User: The target is a histidine-containing phosphotransfer protein from grasses: MDAANQLTALLNNMFATGLLDEQFQQLQMLQDPSAPDFVSEVVTLFCQDGERIIGELAKLLEKPTVDFDRVDAFVHQLKGSSASVGAQKVKNTCVQFREVCQLKSRDGCLKTLDLVRTEFYDLRGKFQTMLQLEKHIQGFK

The starting minibinder is: PSRRKLRELAEELLEVIREDGNEDLELYGEEVREIILESESIEEVIRRARDMRRRAAGAPGALFKLVEISKRINVFWIENQ

Co-folded model of the target and the binder:
């Protein structure tokens, strides 16, 4: 009961602040009783993949000569997965990231990487809380 | 939905798969087409798309794209009832 109210409040906040958009609701619509863990599985994979991508971006941007094509490829991957799970804020920052990457601006990419990292880890923490609340609601005691 | 609109959706989504270029995703092109053209109800679409996605769970790039494709099919079906 308390966990259910906390989950509702968490999700309402994530939508209200633009962290999630309607693509997350469409993801929820794909879950059914025969596959009750679908959303949790996709969200878990998104968090793992996003953390890896952000790490790779940091490594690429530390180099004296930046391979902007590889940076763009990783940002494109993160943009795509963010769109799939409805991570609106992260997706929009990835759009900005690709723009500064096209300008071949190392400083622009570093600044945008800091922003996307902040937004991603905020989202990841909230997703982890969401999954914990869902487990409590399912009666794991 | 009309058979013409279903064929158009199938061609559109097969193009999405081809343009993506992911080897693992390419394996699902025919199945996506079959789900769109052969399913008789939204419930059948949902079930077949779910089964397809579960088989792709080991290939994250393909899985995220199949999630997008599934959402497009679902929305199309709802809008063209």

Where do they meet?

Expert: Binder helices 3 and 4 cover a mostly helical target patch, where hydrophobic Leu27, Leu30, Phe38, Leu45 and Phe46 lie among polar residues such as Gln23, Glu41 and Ser84. All structures and outcomes here are computed, not measured.

User: The first trial puts lysine in place of Arg53, tryptophan in place of Arg54, leucine in place of Phe64 and glutamate in place of Lys71. What happens?

Expert: The modelled interface deteriorates sharply, and the start remains the running best. No reliable pose emerges. Removing Arg54's salt bridge to target Glu41, or the ring against target Leu45 and Phe46, could contribute.

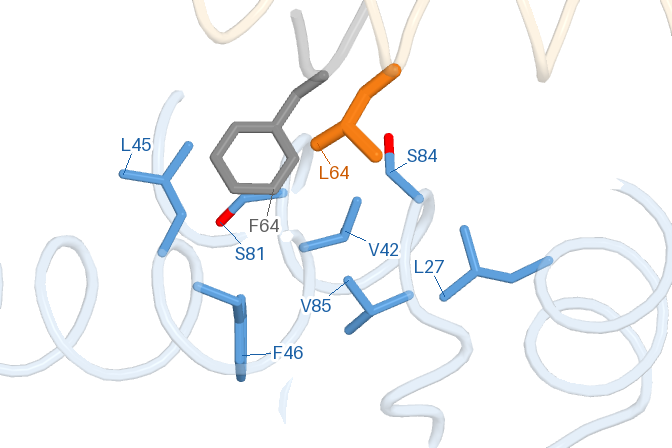
Leucine (orange) in place of Phe64 (gray), overlaid on the earlier pose, with target Leu45, Phe46 and Ser81 in blue. Here and below, any dashes link polar atoms that lie close in one sampled model; only those that persist from model to model count as bonds in the text.

User: What about tyrosine in place of Leu63 and threonine in place of Lys71, on helix 4?

Expert: The modelled interface improves greatly, making this the running best. Tyrosine keeps target Leu45 and also reaches Val42, plausibly covering more hydrophobic surface. The shorter threonine gives up target Leu27 and Ser84 but still hydrogen-bonds to Gln23. Either swap could drive the gain.

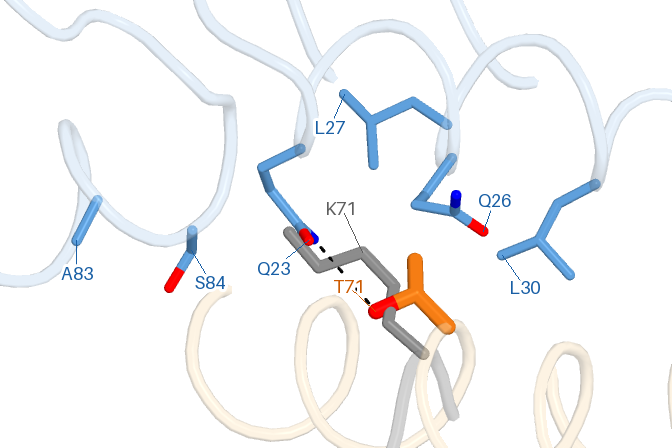
Threonine in place of Lys71, with target Gln23, Gln26 and Leu30.

User: And alanine in place of Glu26, lysine in place of Ile46, phenylalanine in place of Tyr63 and leucine in place of Thr71?

Expert: That set is computed to be unfavorable. Binder position 26, on helix 2, makes no lasting contact, phenylalanine packs as tyrosine does, and Lys46 gains a salt bridge to target Asp32. Leucine finds hydrophobic partners but cannot hydrogen-bond to target Gln23, which may be the cost.

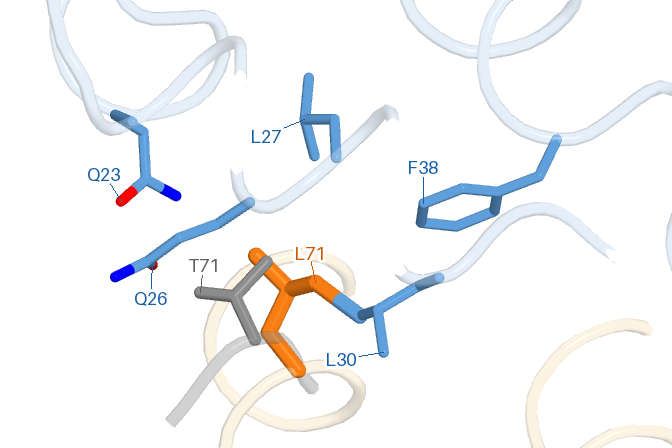
Leucine in place of Thr71, with target Gln23, Leu27 and Phe38.

User: How about tryptophan in place of Phe64 and glutamine in place of Val75?

Expert: The modelled interface deteriorates badly. Tryptophan keeps phenylalanine's partners and adds target Val42, but binder Pro60 loses target Asp49, so the larger ring may displace the neighboring loop. Binder position 75 only grazes target Gln26 either way.

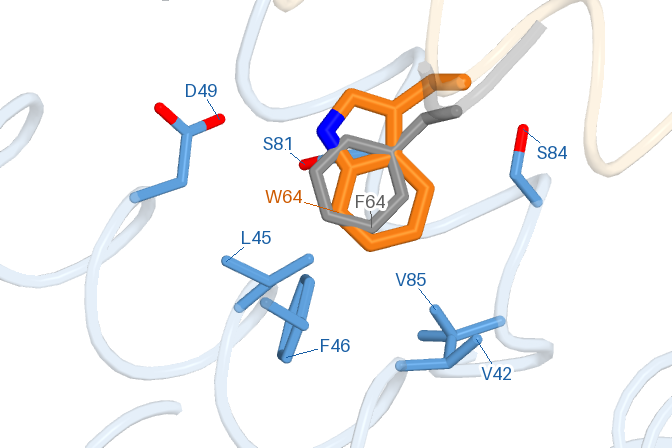
Tryptophan in place of Phe64, with target Val42, Phe46 and Asp49.

User: Isoleucine in place of Tyr63, with tyrosine in place of Lys65?

Expert: This pair is computed to be strongly unfavorable. Isoleucine loses target Val42 and scarcely reaches Leu45, while binder position 65 stays peripheral. Binder Arg54 also loses its salt bridges to target Asp37 and Glu41. A short, branched side chain seems a poor substitute for the ring.

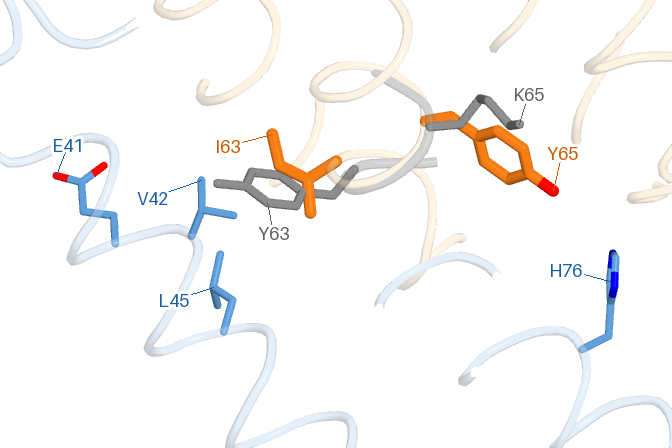
Isoleucine in place of Tyr63 and tyrosine in place of Lys65, with target Val42, Leu45 and His76.

User: What of isoleucine in place of Arg50, lysine in place of Arg54, asparagine in place of Glu68 and leucine in place of Ile78?

Expert: The modelled interface deteriorates. Ile50 still rests against target Ala35, and binder positions 68 and 78 remain marginal. The likeliest cause is Lys54, which keeps the positive charge but not arginine's salt bridges to target Asp37 and Glu41.

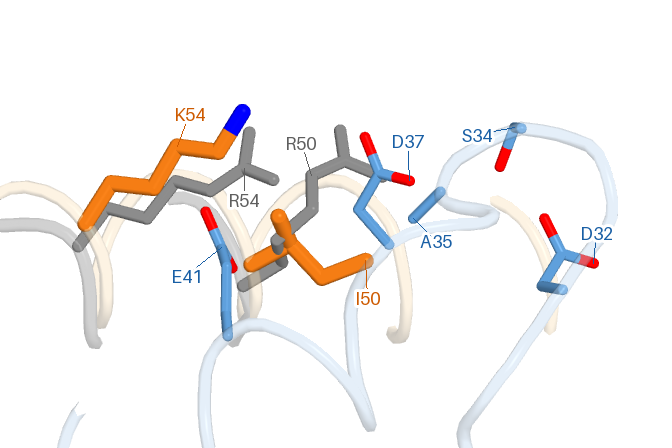
Isoleucine in place of Arg50 and lysine in place of Arg54, with target Ala35, Asp37 and Glu41.

User: And arginine in place of both Ile46 and Val67?

Expert: The result is computed to be far less favorable, with no dependable pose. Val67 sits lightly against target Leu27 and Val42, where a long, charged side chain may be hard to bury, though no new contacts can confirm that.

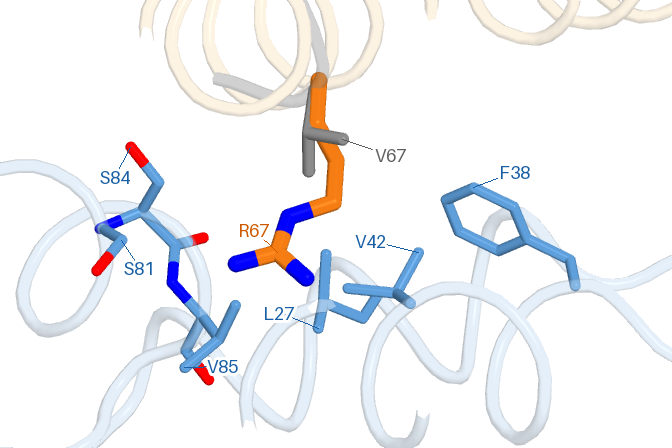
Arginine in place of Val67, overlaid on the earlier pose, with target Leu27, Phe38 and Val42.

User: What comes of lysine in place of Ile46, tyrosine in place of Arg53, asparagine in place of Pro60 and phenylalanine in place of Tyr63?

Expert: The modelled interface improves, and all four swaps enter the running best. Where isoleucine hardly reaches from helix 3, Lys46 pairs with target Asp32, lies against Leu30 and hydrogen-bonds to Met29's backbone. In the binder loop, Asn60 adds a hydrogen bond to target Asp49 that proline cannot donate. Tyr53 keeps target Phe38, while Phe63 loses target Val42. The new polar contacts may explain the gain, but no swap is isolated.

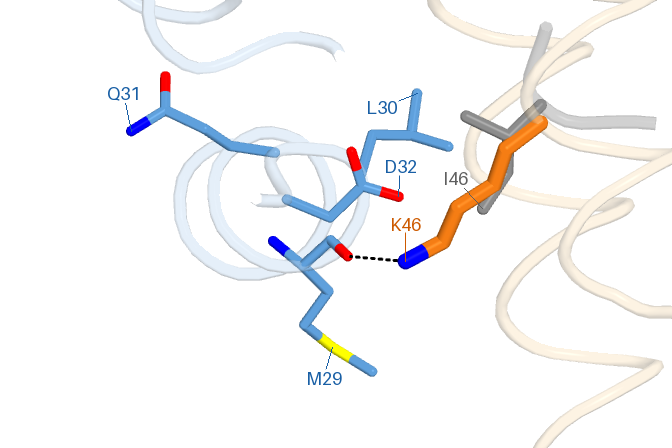
Lysine in place of Ile46, with target Met29, Leu30 and Asp32.

User: Methionine in place of Ser70 and asparagine in place of Thr71?

Expert: The modelled interface deteriorates steeply. Methionine, like serine, only brushes target Leu30. Asparagine, though polar, loses the hydrogen bond to target Gln23 and the packing against Leu27, suggesting that shape matters too. Binder Val67 also loses target Phe38 and Val42.

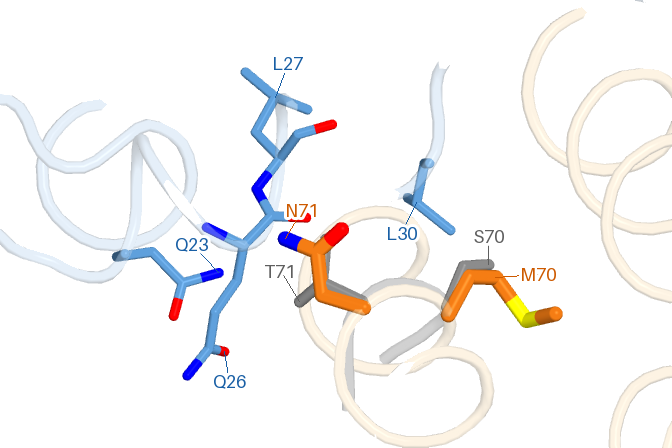
Asparagine in place of Thr71 and methionine in place of Ser70, with target Gln23, Gln26 and Leu30.

User: How do valine in place of Phe64 and leucine in place of Val67 fare?

Expert: They are computed to be highly unfavorable. Val64 loses target Leu45 and Phe46, Leu67 trades target Val42 for Leu27 and Ser84, and the binder shifts, separating its Asn60 from target Asp49. Valine is probably too small to fill the ring's space.

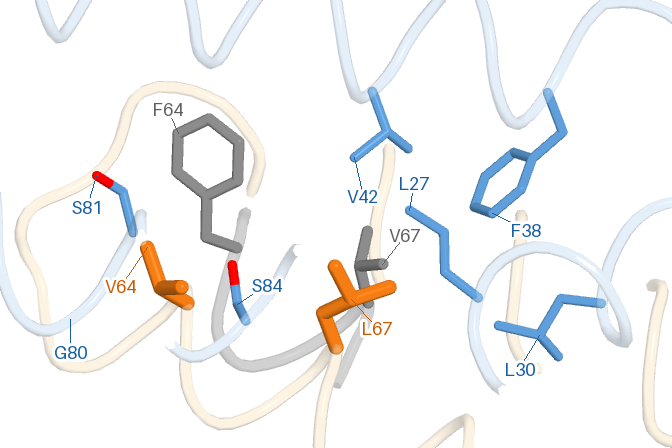
Valine in place of Phe64 and leucine in place of Val67, with target Leu27, Phe38 and Ser81.

User: Tyrosine in place of Lys46, with asparagine in place of Glu68?

Expert: The modelled interface deteriorates severely, and the binder's placement becomes uncertain. Tyrosine cannot reproduce lysine's salt bridge to target Asp32, and Glu68's hydrogen bond to target Ser84 may be lost too.

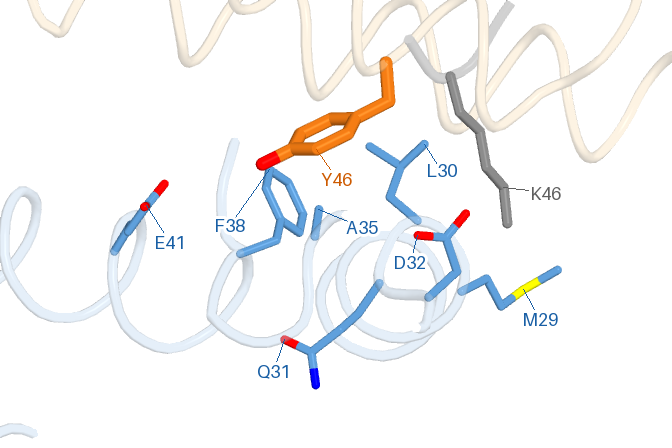
Tyrosine in place of Lys46, overlaid on the earlier pose, with target Met29, Leu30 and Asp32.

User: And asparagine in place of Lys46, with lysine in place of Thr71?

Expert: This trial is computed to be very unfavorable. Short, neutral asparagine only skims target Met29, Leu30 and Asp32. Lys71 hydrogen-bonds to target Gln23 and the Ser84 backbone, but binder Glu68 loses that serine and binder Val67 loses target Val42. The losses apparently dominate.

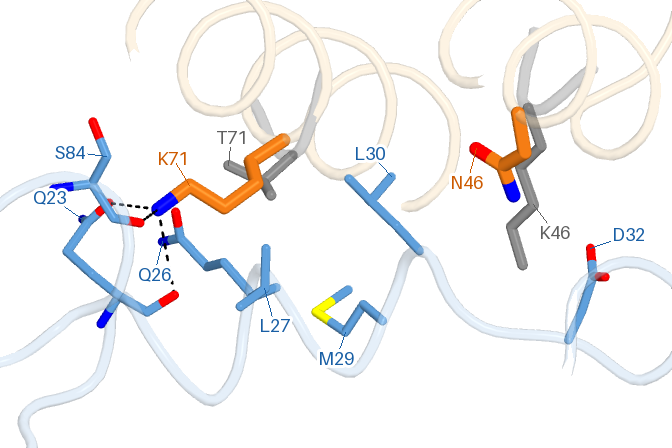
Lysine in place of Thr71 and asparagine in place of Lys46, with target Gln23, Asp32 and Ser84.

User: What about asparagine in place of both Phe64 and Lys65, lysine in place of Thr71 and leucine in place of Asn74?

Expert: The modelled interface deteriorates greatly. The binder moves, Asn64 leaves target Leu45 and Phe46, and Lys71 misses target Gln23. Asn65 has no stable partner, although Leu74 adds target Met29. Losing the hydrophobic ring plausibly unseats the binder.

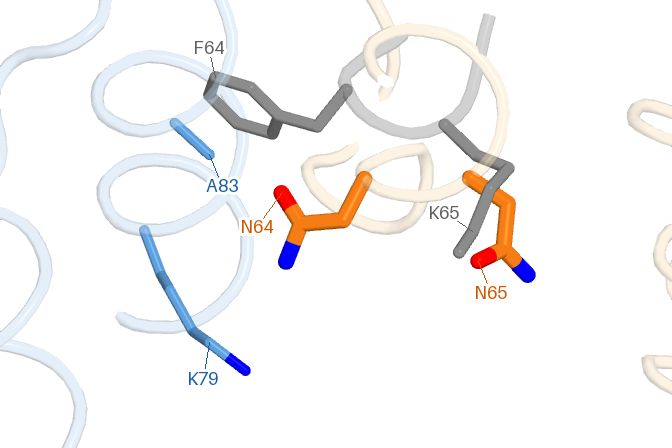
Asparagine in place of Phe64 and Lys65, with the old binder overlaid on the new pose beside target Lys79 and Ala83.

User: Isoleucine in place of Tyr53 and tyrosine in place of Phe63?

Expert: The pair is computed to be favorable and joins the running best. Tyr63 regains target Val42, and Ile53 keeps target Phe38. Binder Arg50 now reaches that same ring and hydrogen-bonds to target Leu30's backbone, perhaps because its smaller neighbor leaves room. The two swaps' contributions cannot be separated.

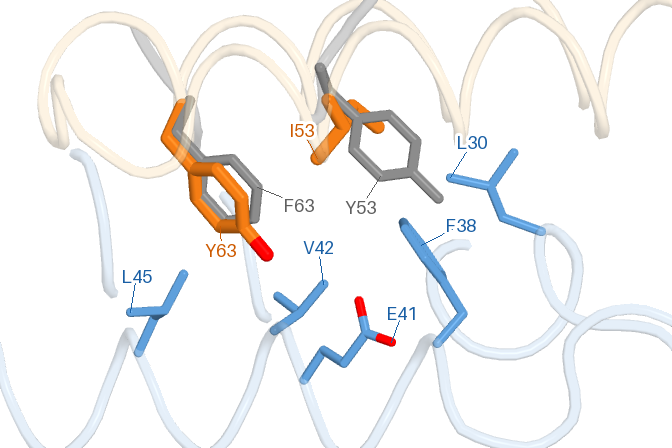
Tyrosine in place of Phe63 and isoleucine in place of Tyr53, with target Phe38, Val42 and Leu45.

User: What happens with aspartate in place of Arg50 and glutamine in place of Glu68?

Expert: The modelled interface deteriorates sharply. Aspartate forfeits arginine's salt bridge to target Asp32 and its hydrogen bonds to target Ser34 and Leu30, and the acidic loop may repel it. Gln68 settles against target Ser84, evidently without compensating.

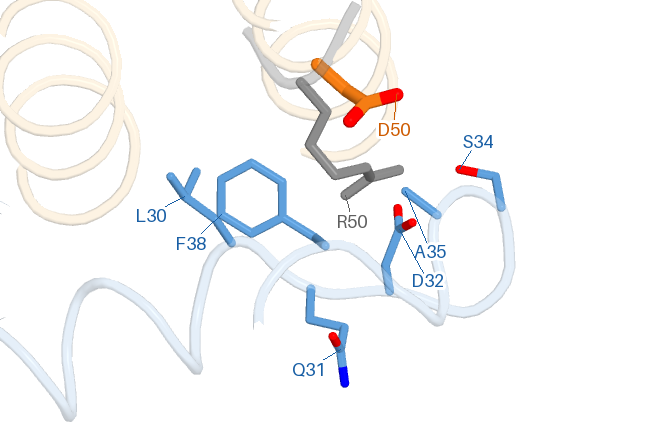
Aspartate in place of Arg50, with target Leu30, Asp32 and Ser34.

User: And tyrosine in place of both Lys46 and Thr71?

Expert: That is computed to be unfavorable. Tyr46 loses the hydrogen bond to target Met29's backbone. Tyr71 packs more broadly and bonds to target Ser84's backbone instead of Gln23, while binder Val67 and Ser70 lose their packing. Its bulk may disturb how helix 4 sits.

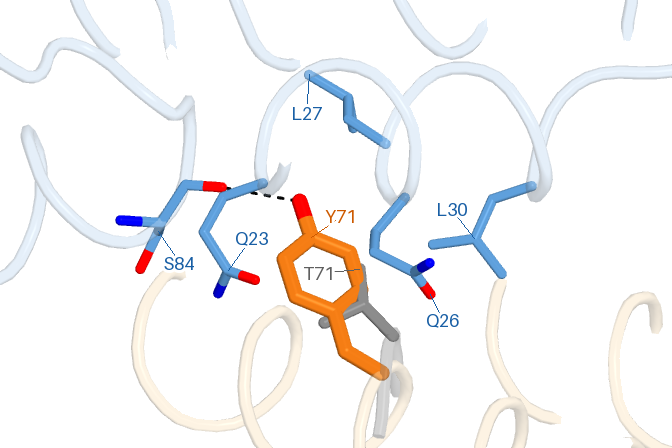
Tyrosine in place of Thr71, with target Gln23, Leu27 and Ser84.

User: Which design ranks highest overall?

Expert: The one carrying Lys46, Ile53, Asn60, Tyr63 and Thr71, whose confidently modelled interface ranks far above the start: PSRRKLRELAEELLEVIREDGNEDLELYGEEVREIILESESIEEVKRRARDMIRRAAGANGAYFKLVEISTRINVFWIENQ

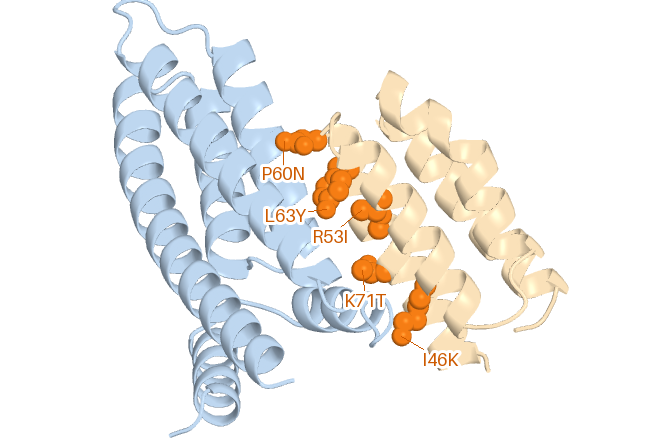
The final complex, with the target pale blue, the binder pale orange and side chains that differ from the start as orange spheres.

User: What does this target want from a binder?

Expert: Every trial combines swaps, so preferences at single positions are inferences. On binder helix 4, the predictions favor Phe64 against target Leu45 and Phe46, Tyr63 across target Val42 and Leu45, a small hydrophobic Val67, and a compact Thr71 hydrogen-bonding to target Gln23.

On helix 3, they favor long, positive side chains: Lys46 and Arg50 near target Leu30 and Asp32, and Arg54 opposite target Glu41. Hydrophobic Ile53 covers target Phe38, and the loop's Asn60 offers a hydrogen bond to target Asp49.

They disfavor variants that shrink or enlarge binder Phe64, remove the ring at 63, put bulk at 67 or 71, or strip the positive charge from 46, 50 or 54. Extra contacts at one position often fail to help when its neighbors lose theirs.